Q: What is the target, and where does the binder sit?

A: The target is glucose-1-phosphate thymidylyltransferase from Nocardia. The site combines a loop near its N-terminus with the surrounding helices.

Q: Here is the target sequence: MRPSVVGNKHLIPVGGRPLADYGLELLMCCGIERLSAVVGPGDIDHFRRLFDCVAPEISVDYVVQPHPLGTADALQRCADSVEVPYVATLWGDNLFEFAPVETVRRFVADPAPCMITVAESGTPQHFSTVAIDGGGVTAITDKPAHPTTNTVCAGLMLFDADALFRSVHQVDQNARGEREAMDAVRGFLRAGELSFDRLTGRWFDAAVSPAFLREAELFALRRGFNHPPSESQETSSWTSPTRPRQFGSTSTRHGVAS

And here is the starting design, a 92-residue minibinder: MTREEMAELFREFLRELREQGFEEGVDILEELFEEVMENPENPELRELFLFQLKAWKSFIKRYPELFDEEQAEYALEVLEELIKEFEEEEEE

Modelled complex:
Amino acid sequence: MRPSVVGNKHLIPVGGRPLADYGLELLMCCGIERLSAVVGPGDIDHFRRLFDCVAPEISVDYVVQPHPLGTADALQRCADSVEVPYVATLWGDNLFEFAPVETVRRFVADPAPCMITVAESGTPQHFSTVAIDGGGVTAITDKPAHPTTNTVCAGLMLFDADALFRSVHQVDQNARGEREAMDAVRGFLRAGELSFDRLTGRWFDAAVSPAFLREAELFALRRGFNHPPSESQETSSWTSPTRPRQFGSTSTRHGVAS
Amino acid sequence: MTREEMAELFREFLRELREQGFEEGVDILEELFEEVMENPENPELRELFLFQLKAWKSFIKRYPELFDEEQAEYALEVLEELIKEFEEEEEE
């Protein structure tokens, strides 16, 4: 679940579909049945109409962030609506060639307090870079002016729910008065509680610039998004969201910022 | 349609979308339009603008529940005219 606060940039269409629809579809492919959507004031009606239209079977809790107080604040406001052991967070402007079903399966099979996903970027200065050495994350640096790696944090992250909400509660405001979820992620790194998984295929942050939007539009025409992983074209064992232990086989699961 | 008439039609369309709550998507589309009009010889800007017009047309057709019915019909007419205009220029 990636809370996204205020504004409707996630209603921007790519290939004729709003970004939020792609995000919802991705989470559904990963077996998520319940969504906490963090929205700004006045945005609830648009997102409710969209989600009721495209996925009426998904239970959505709408949580209003009244001001742009940061992504950690947005996550903290979801705490009361989350009663499952694991949470997925998704940045609503992210697009994925393949739905990351295997990443979610690996997380549920061997949970860590926090698992990030990483991708390769030709312009890492626009993102949080992720330094990896010896198979582990060693540093996460926000928008470095002089990146030392092309590996960046993508918008899908997985958490132990109790660990997440305890961590975001402790995040301090930055100079802009915002509390950022990446500071919680760095807290997990410092505690030795952070794992990562590498995304396969293409990854896009479509709302960052005209160049990124153009790339996403071309890819939408040629290929599209949220394809099953190559392995799951064989109808792999990751086909049922009702399997025990998967994101609250107790019937309440969480994911997603839109 | 003249270039001035097309621009006025497009700006009215954008205003309607903003009033319906699509402010950030509209801001992107408006900025791109102004860049295209200021740089008519740039094929990459024209291509992206055309992609966005087609994306919005498909969005409105596929998700009518997000739009007022009369405004959606108007928006589709405007988008069809703009797409036609830009495709004719691109075929040169």

What are the comparisons based on?

A: Every structure and binding outcome here is computed, not measured. Each variant is made from and compared with the best design so far, called the reference.

Q: Take G to A at position 21, E to K at 23 and E to R at 44. The binder's G21 and E23 make backbone hydrogen bonds to target N8, and E44 grazes target R214. Tell me whether this variant gains or loses affinity.

A: It loses a great deal of predicted affinity. A21 rests against target H46, the bonds from positions 21 and 23 to N8 disappear, and neither K23 nor R44 finds a lasting partner. A looser hold on N8 may be responsible, but no single mutation can be blamed.

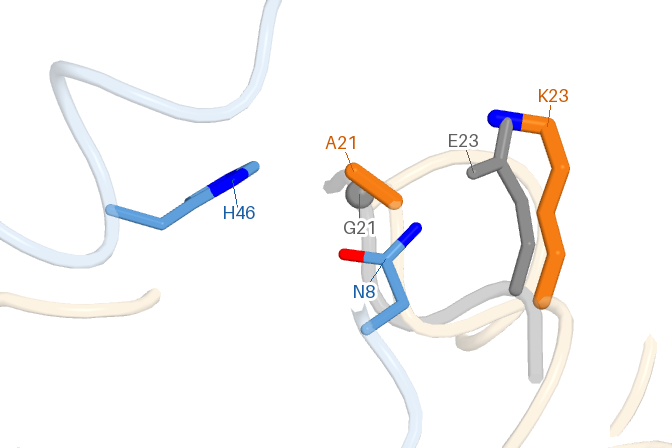
G to A at 21 and E to K at 23 near target N8 and H46, with old side chains gray, new ones orange and target residues blue. Dashes in these pictures mark polar contacts in a single prediction; the text counts only contacts that most of the models share.

Q: Binder A55, in the third helix, lies against target P13. Does A to P at position 55 hurt binding?

A: No, predicted binding is essentially unchanged, so the starting design remains the reference. P55 touches target P13 and E217, and binder F59 reaches target G16, but binder Q52 loses its hydrogen bonds to P13 and E217. The gains and losses may cancel.

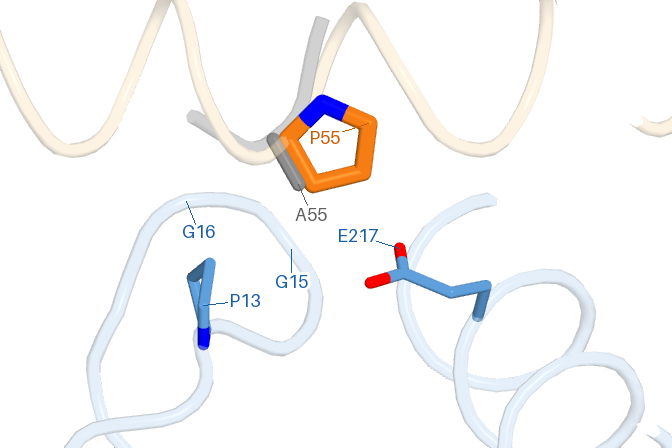
A to P at position 55, with target P13, G15, G16 and E217.

Q: Any binding penalty from A to S at position 55, at that same contact with target P13?

A: None; it's a large predicted bonus, and this variant becomes the reference. S55 stays against P13 and hydrogen-bonds to target E217 and the backbone of G15 and G16. Binder E24 also gains a bond to the backbone of target N8. Serine probably suits this spot because its hydroxyl satisfies nearby polar groups while adding little bulk.

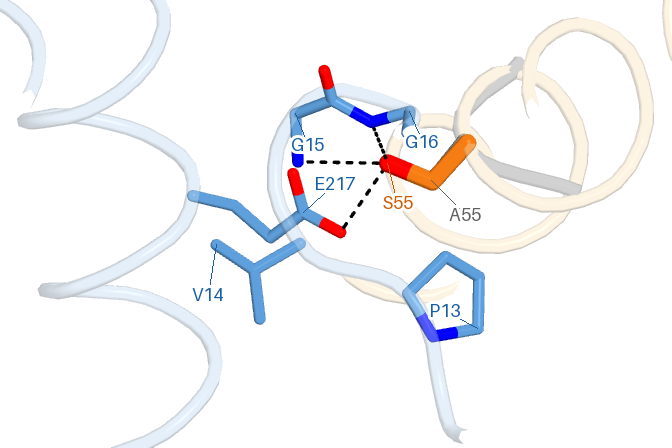
A to S at position 55, with target P13, V14, G15, G16 and E217.

Q: In this reference, binder E44 leans on target R214. What does E to D at position 44 do to binding?

A: Nothing notable; modelled binding holds steady, and the mutation is not kept. D44 retains the contact and forms a salt bridge with R214. That may add little because pairing charges costs them some favorable contact with water.

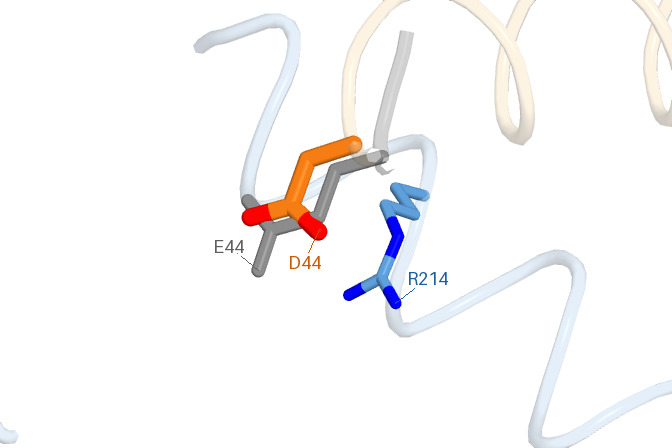
E to D at position 44, beside target R214.

Q: Consider E to K at position 24, L to M at 48 and F to Y at 59. E24 hydrogen-bonds to target N8 and K9, L48 meets target P210, L213 and R214, and F59 lies against target P13 and P18. Do these mutations bring stronger binding than the reference's?

A: No, predicted binding weakens sharply. K24 loses glutamate's bonds to the backbone of N8 and K9, and M48 no longer reaches L213. Y59 keeps the proline contacts, while binder Y63 loses its packing against target R17 and D21. Lysine's side chain cannot accept hydrogen bonds as glutamate's does, which may matter, though the mutations' effects cannot be separated.

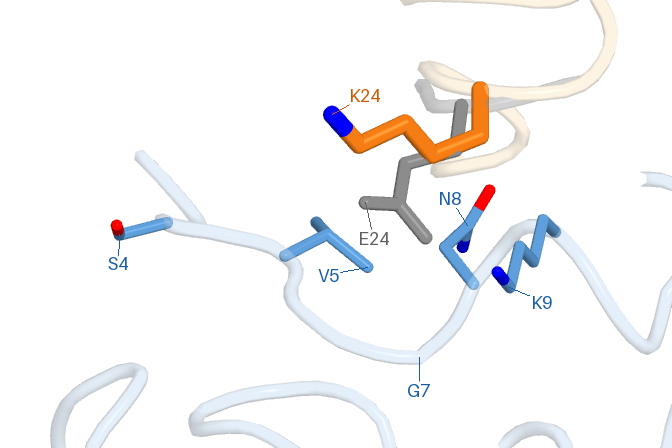
E to K at position 24, with target S4, V5, G7, N8 and K9.

Q: Now combine E to D at position 44, R to S at 62 and E to F at 65. E44 touches target R214, R62 bonds to the backbone of target G15 and lies against target R17, and E65 touches target C53. Is this variant predicted to be the better binder?

A: Yes, predicted better, and all three mutations enter the reference. D44 forms its salt bridge with R214, S62 has no persistent contact, and F65 spreads over target R49, L50 and C53, although binder Y63 loses touch with target V54. Since D44 alone makes little difference, the gain plausibly comes from removing a positive charge beside R17, covering a largely nonpolar patch with a ring, or both.

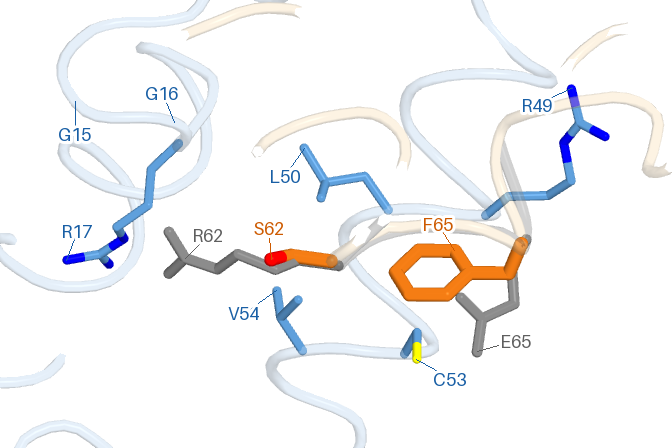
E to F at 65 and R to S at 62, with target G15, R17, R49, L50 and C53.

Q: Binder F59 sits against target P13 and P18. Tell me whether F to W at position 59 gains or loses affinity.

A: It loses affinity by a wide margin in the predictions. W59 keeps those contacts, adds target L11 and G16, and bonds to the L11 backbone. New contacts appear elsewhere too, but binder D44 and E47 lose their salt bridges to target R214. The larger ring may shift the third helix, disturbing its other end.

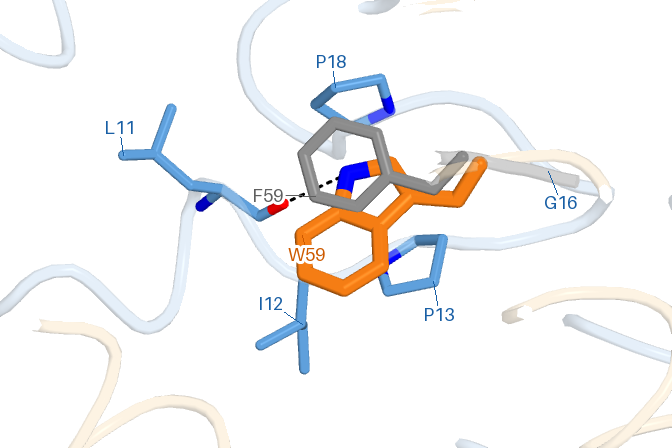
F to W at position 59, with target L11, I12, P13, G16 and P18.

Q: Binder Q52 touches target L213 and hydrogen-bonds to target E217 and the P13 backbone. Does Q to R at position 52 hurt binding?

A: Yes, it hurts predicted binding. R52 keeps the P13 bond and forms a salt bridge with E217, and some contacts appear elsewhere. However, binder I28, L48 and S55 lose their packing against target I12, L213 and P13, respectively. Making room for arginine seems to cost more than the charge pair returns.

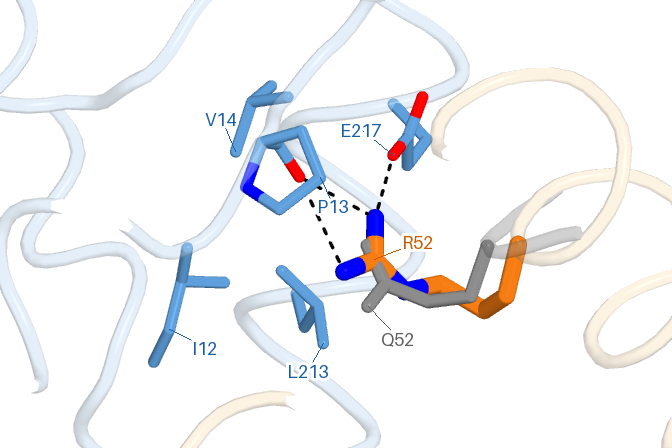
Q to R at position 52, with target I12, P13, V14, L213 and E217.

Q: Binder S58 only brushes target G16. Any binding penalty from S to E at position 58?

A: None is predicted, and no bonus either, so serine stays. E58 makes fuller contact with G16 but gains no hydrogen bond or charge partner, which suggests a peripheral position.

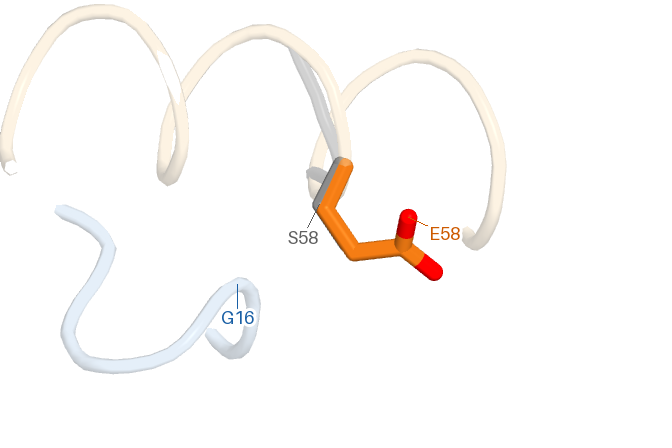
S to E at position 58, beside target G16.

Q: Suppose S to E at position 58 comes with E to D at 24 and F to L at 51. E24 holds target N8 and K9, and F51 covers target E217, L218 and L221. What does that do to binding?

A: Computed binding holds about level, and the reference stands. D24 preserves glutamate's contacts, including the bond to the K9 backbone, so a shorter acid appears adequate. L51 loses L221, while E58 meets target G16 and binder E23 and Y63 regain contact with target N8 and V54, respectively. Small effects could be offsetting one another.

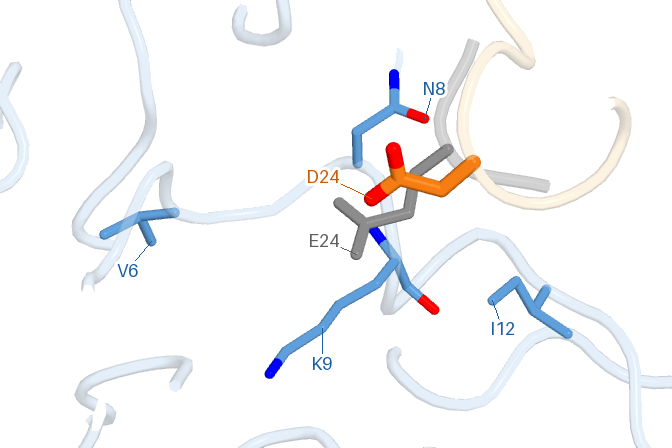
E to D at position 24, with target V6, N8, K9 and I12.

Q: Binder G21, in a loop, bonds through its backbone to target N8. Does G to H at position 21 give stronger binding than the reference?

A: No, binding is expected to be far weaker. H21 keeps that bond, so the contacts don't explain the drop. Glycine allows backbone angles that strain other residues, and this loop may need that freedom.

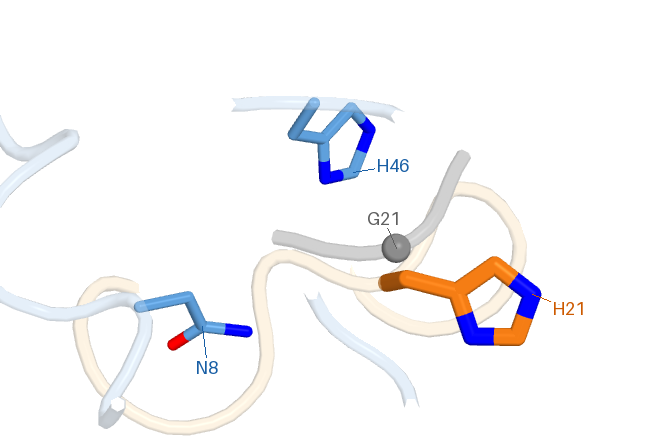
G to H at position 21, with target N8 and H46.

Q: Return to the binder's ring against target P13 and P18. Is the variant with F to I at position 59 predicted to be the better binder?

A: No, predicted worse, even though I59 touches target G16 and R17 as well as the prolines. A branched side chain probably matches proline rings less well than a flat aromatic face does.

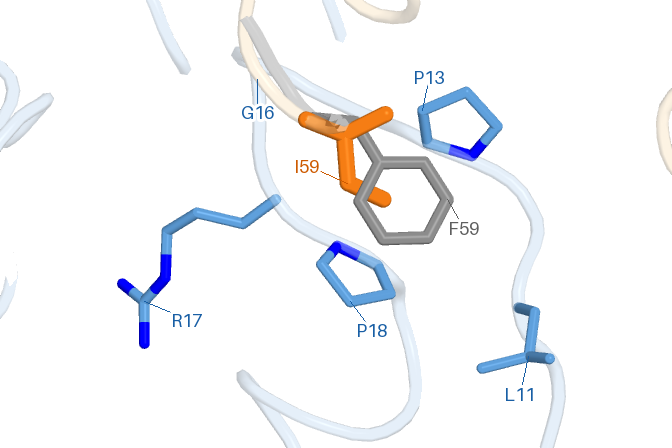
F to I at position 59, with the old binder laid onto the new pose, near target L11, P13, G16, R17 and P18.

Q: The binder's loop residue F22 nestles against target L11 and H46. Does F to I at position 22 gain or lose affinity?

A: It loses predicted affinity. I22 only skims target N8 and H46, and the L11 contact is gone. Isoleucine likely lacks the reach to fill the ring's space.

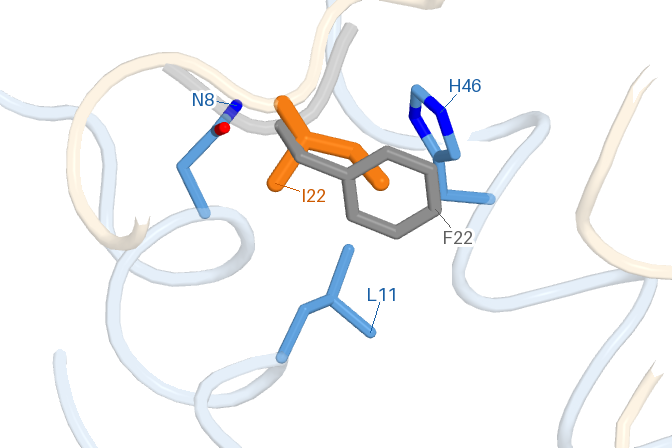
F to I at position 22, with target N8, L11 and H46.

Q: Does F to R at position 59, again replacing the ring on target P13 and P18, hurt binding?

A: Yes, modelled binding suffers badly. R59 still meets the prolines, and it also touches target L11 and bonds to its backbone. The likely cost is a charge in a mostly nonpolar spot with no acidic partner.

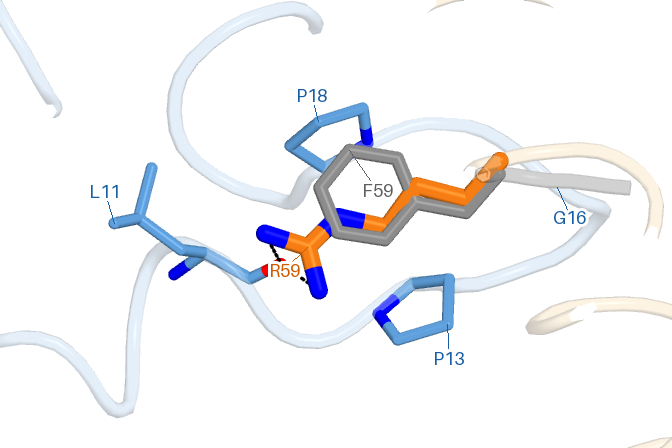
F to R at position 59, with target L11, P13, G16 and P18.

Q: Which design is best overall?

A: The one carrying E to D at position 44, A to S at 55, R to S at 62 and E to F at 65. It is predicted to bind far better than the start, with a confidently modelled interface.

Its sequence is: MTREEMAELFREFLRELREQGFEEGVDILEELFEEVMENPENPDLRELFLFQLKSWKSFIKSYPFLFDEEQAEYALEVLEELIKEFEEEEEE

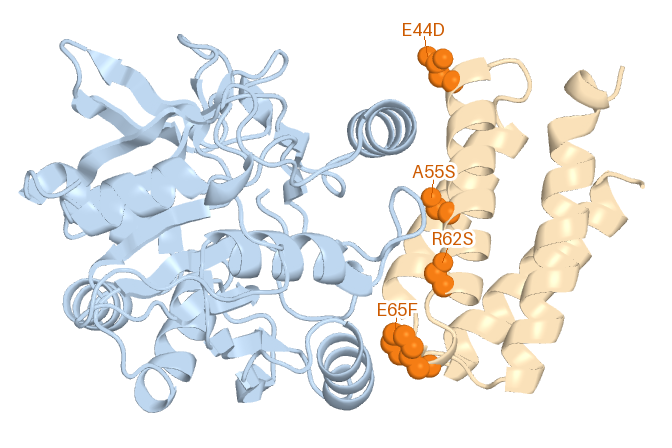
The whole final complex, with the target pale blue, the binder pale orange and side chains that differ from the start as orange spheres.

Q: What does this target want from a binder?

A: The predictions favor a helix lying across the target's P13 to P18 loop and the helix bearing R214 and E217. At its center, they favor a small hydroxyl at binder position 55, glutamine over arginine at 52 and phenylalanine at 59. Binder L48, F51 and W56 supply the surrounding packing, while D44 and E47 pair with target R214.

On one flank, they favor binder G21 and F22, with an acid at 24 facing target N8 and K9. On the other, binder Y63 bonds to target D21, and a small neutral residue at 62 with an aromatic one at 65 is favored as a combination.

They argue against replacing the glycine at 21, shortening the side chain at 22, or putting a larger, branched or positively charged residue at 59. Tryptophan, isoleucine and arginine each add contacts there yet lower predicted binding, so a side chain's fit appears to matter more than how much it touches.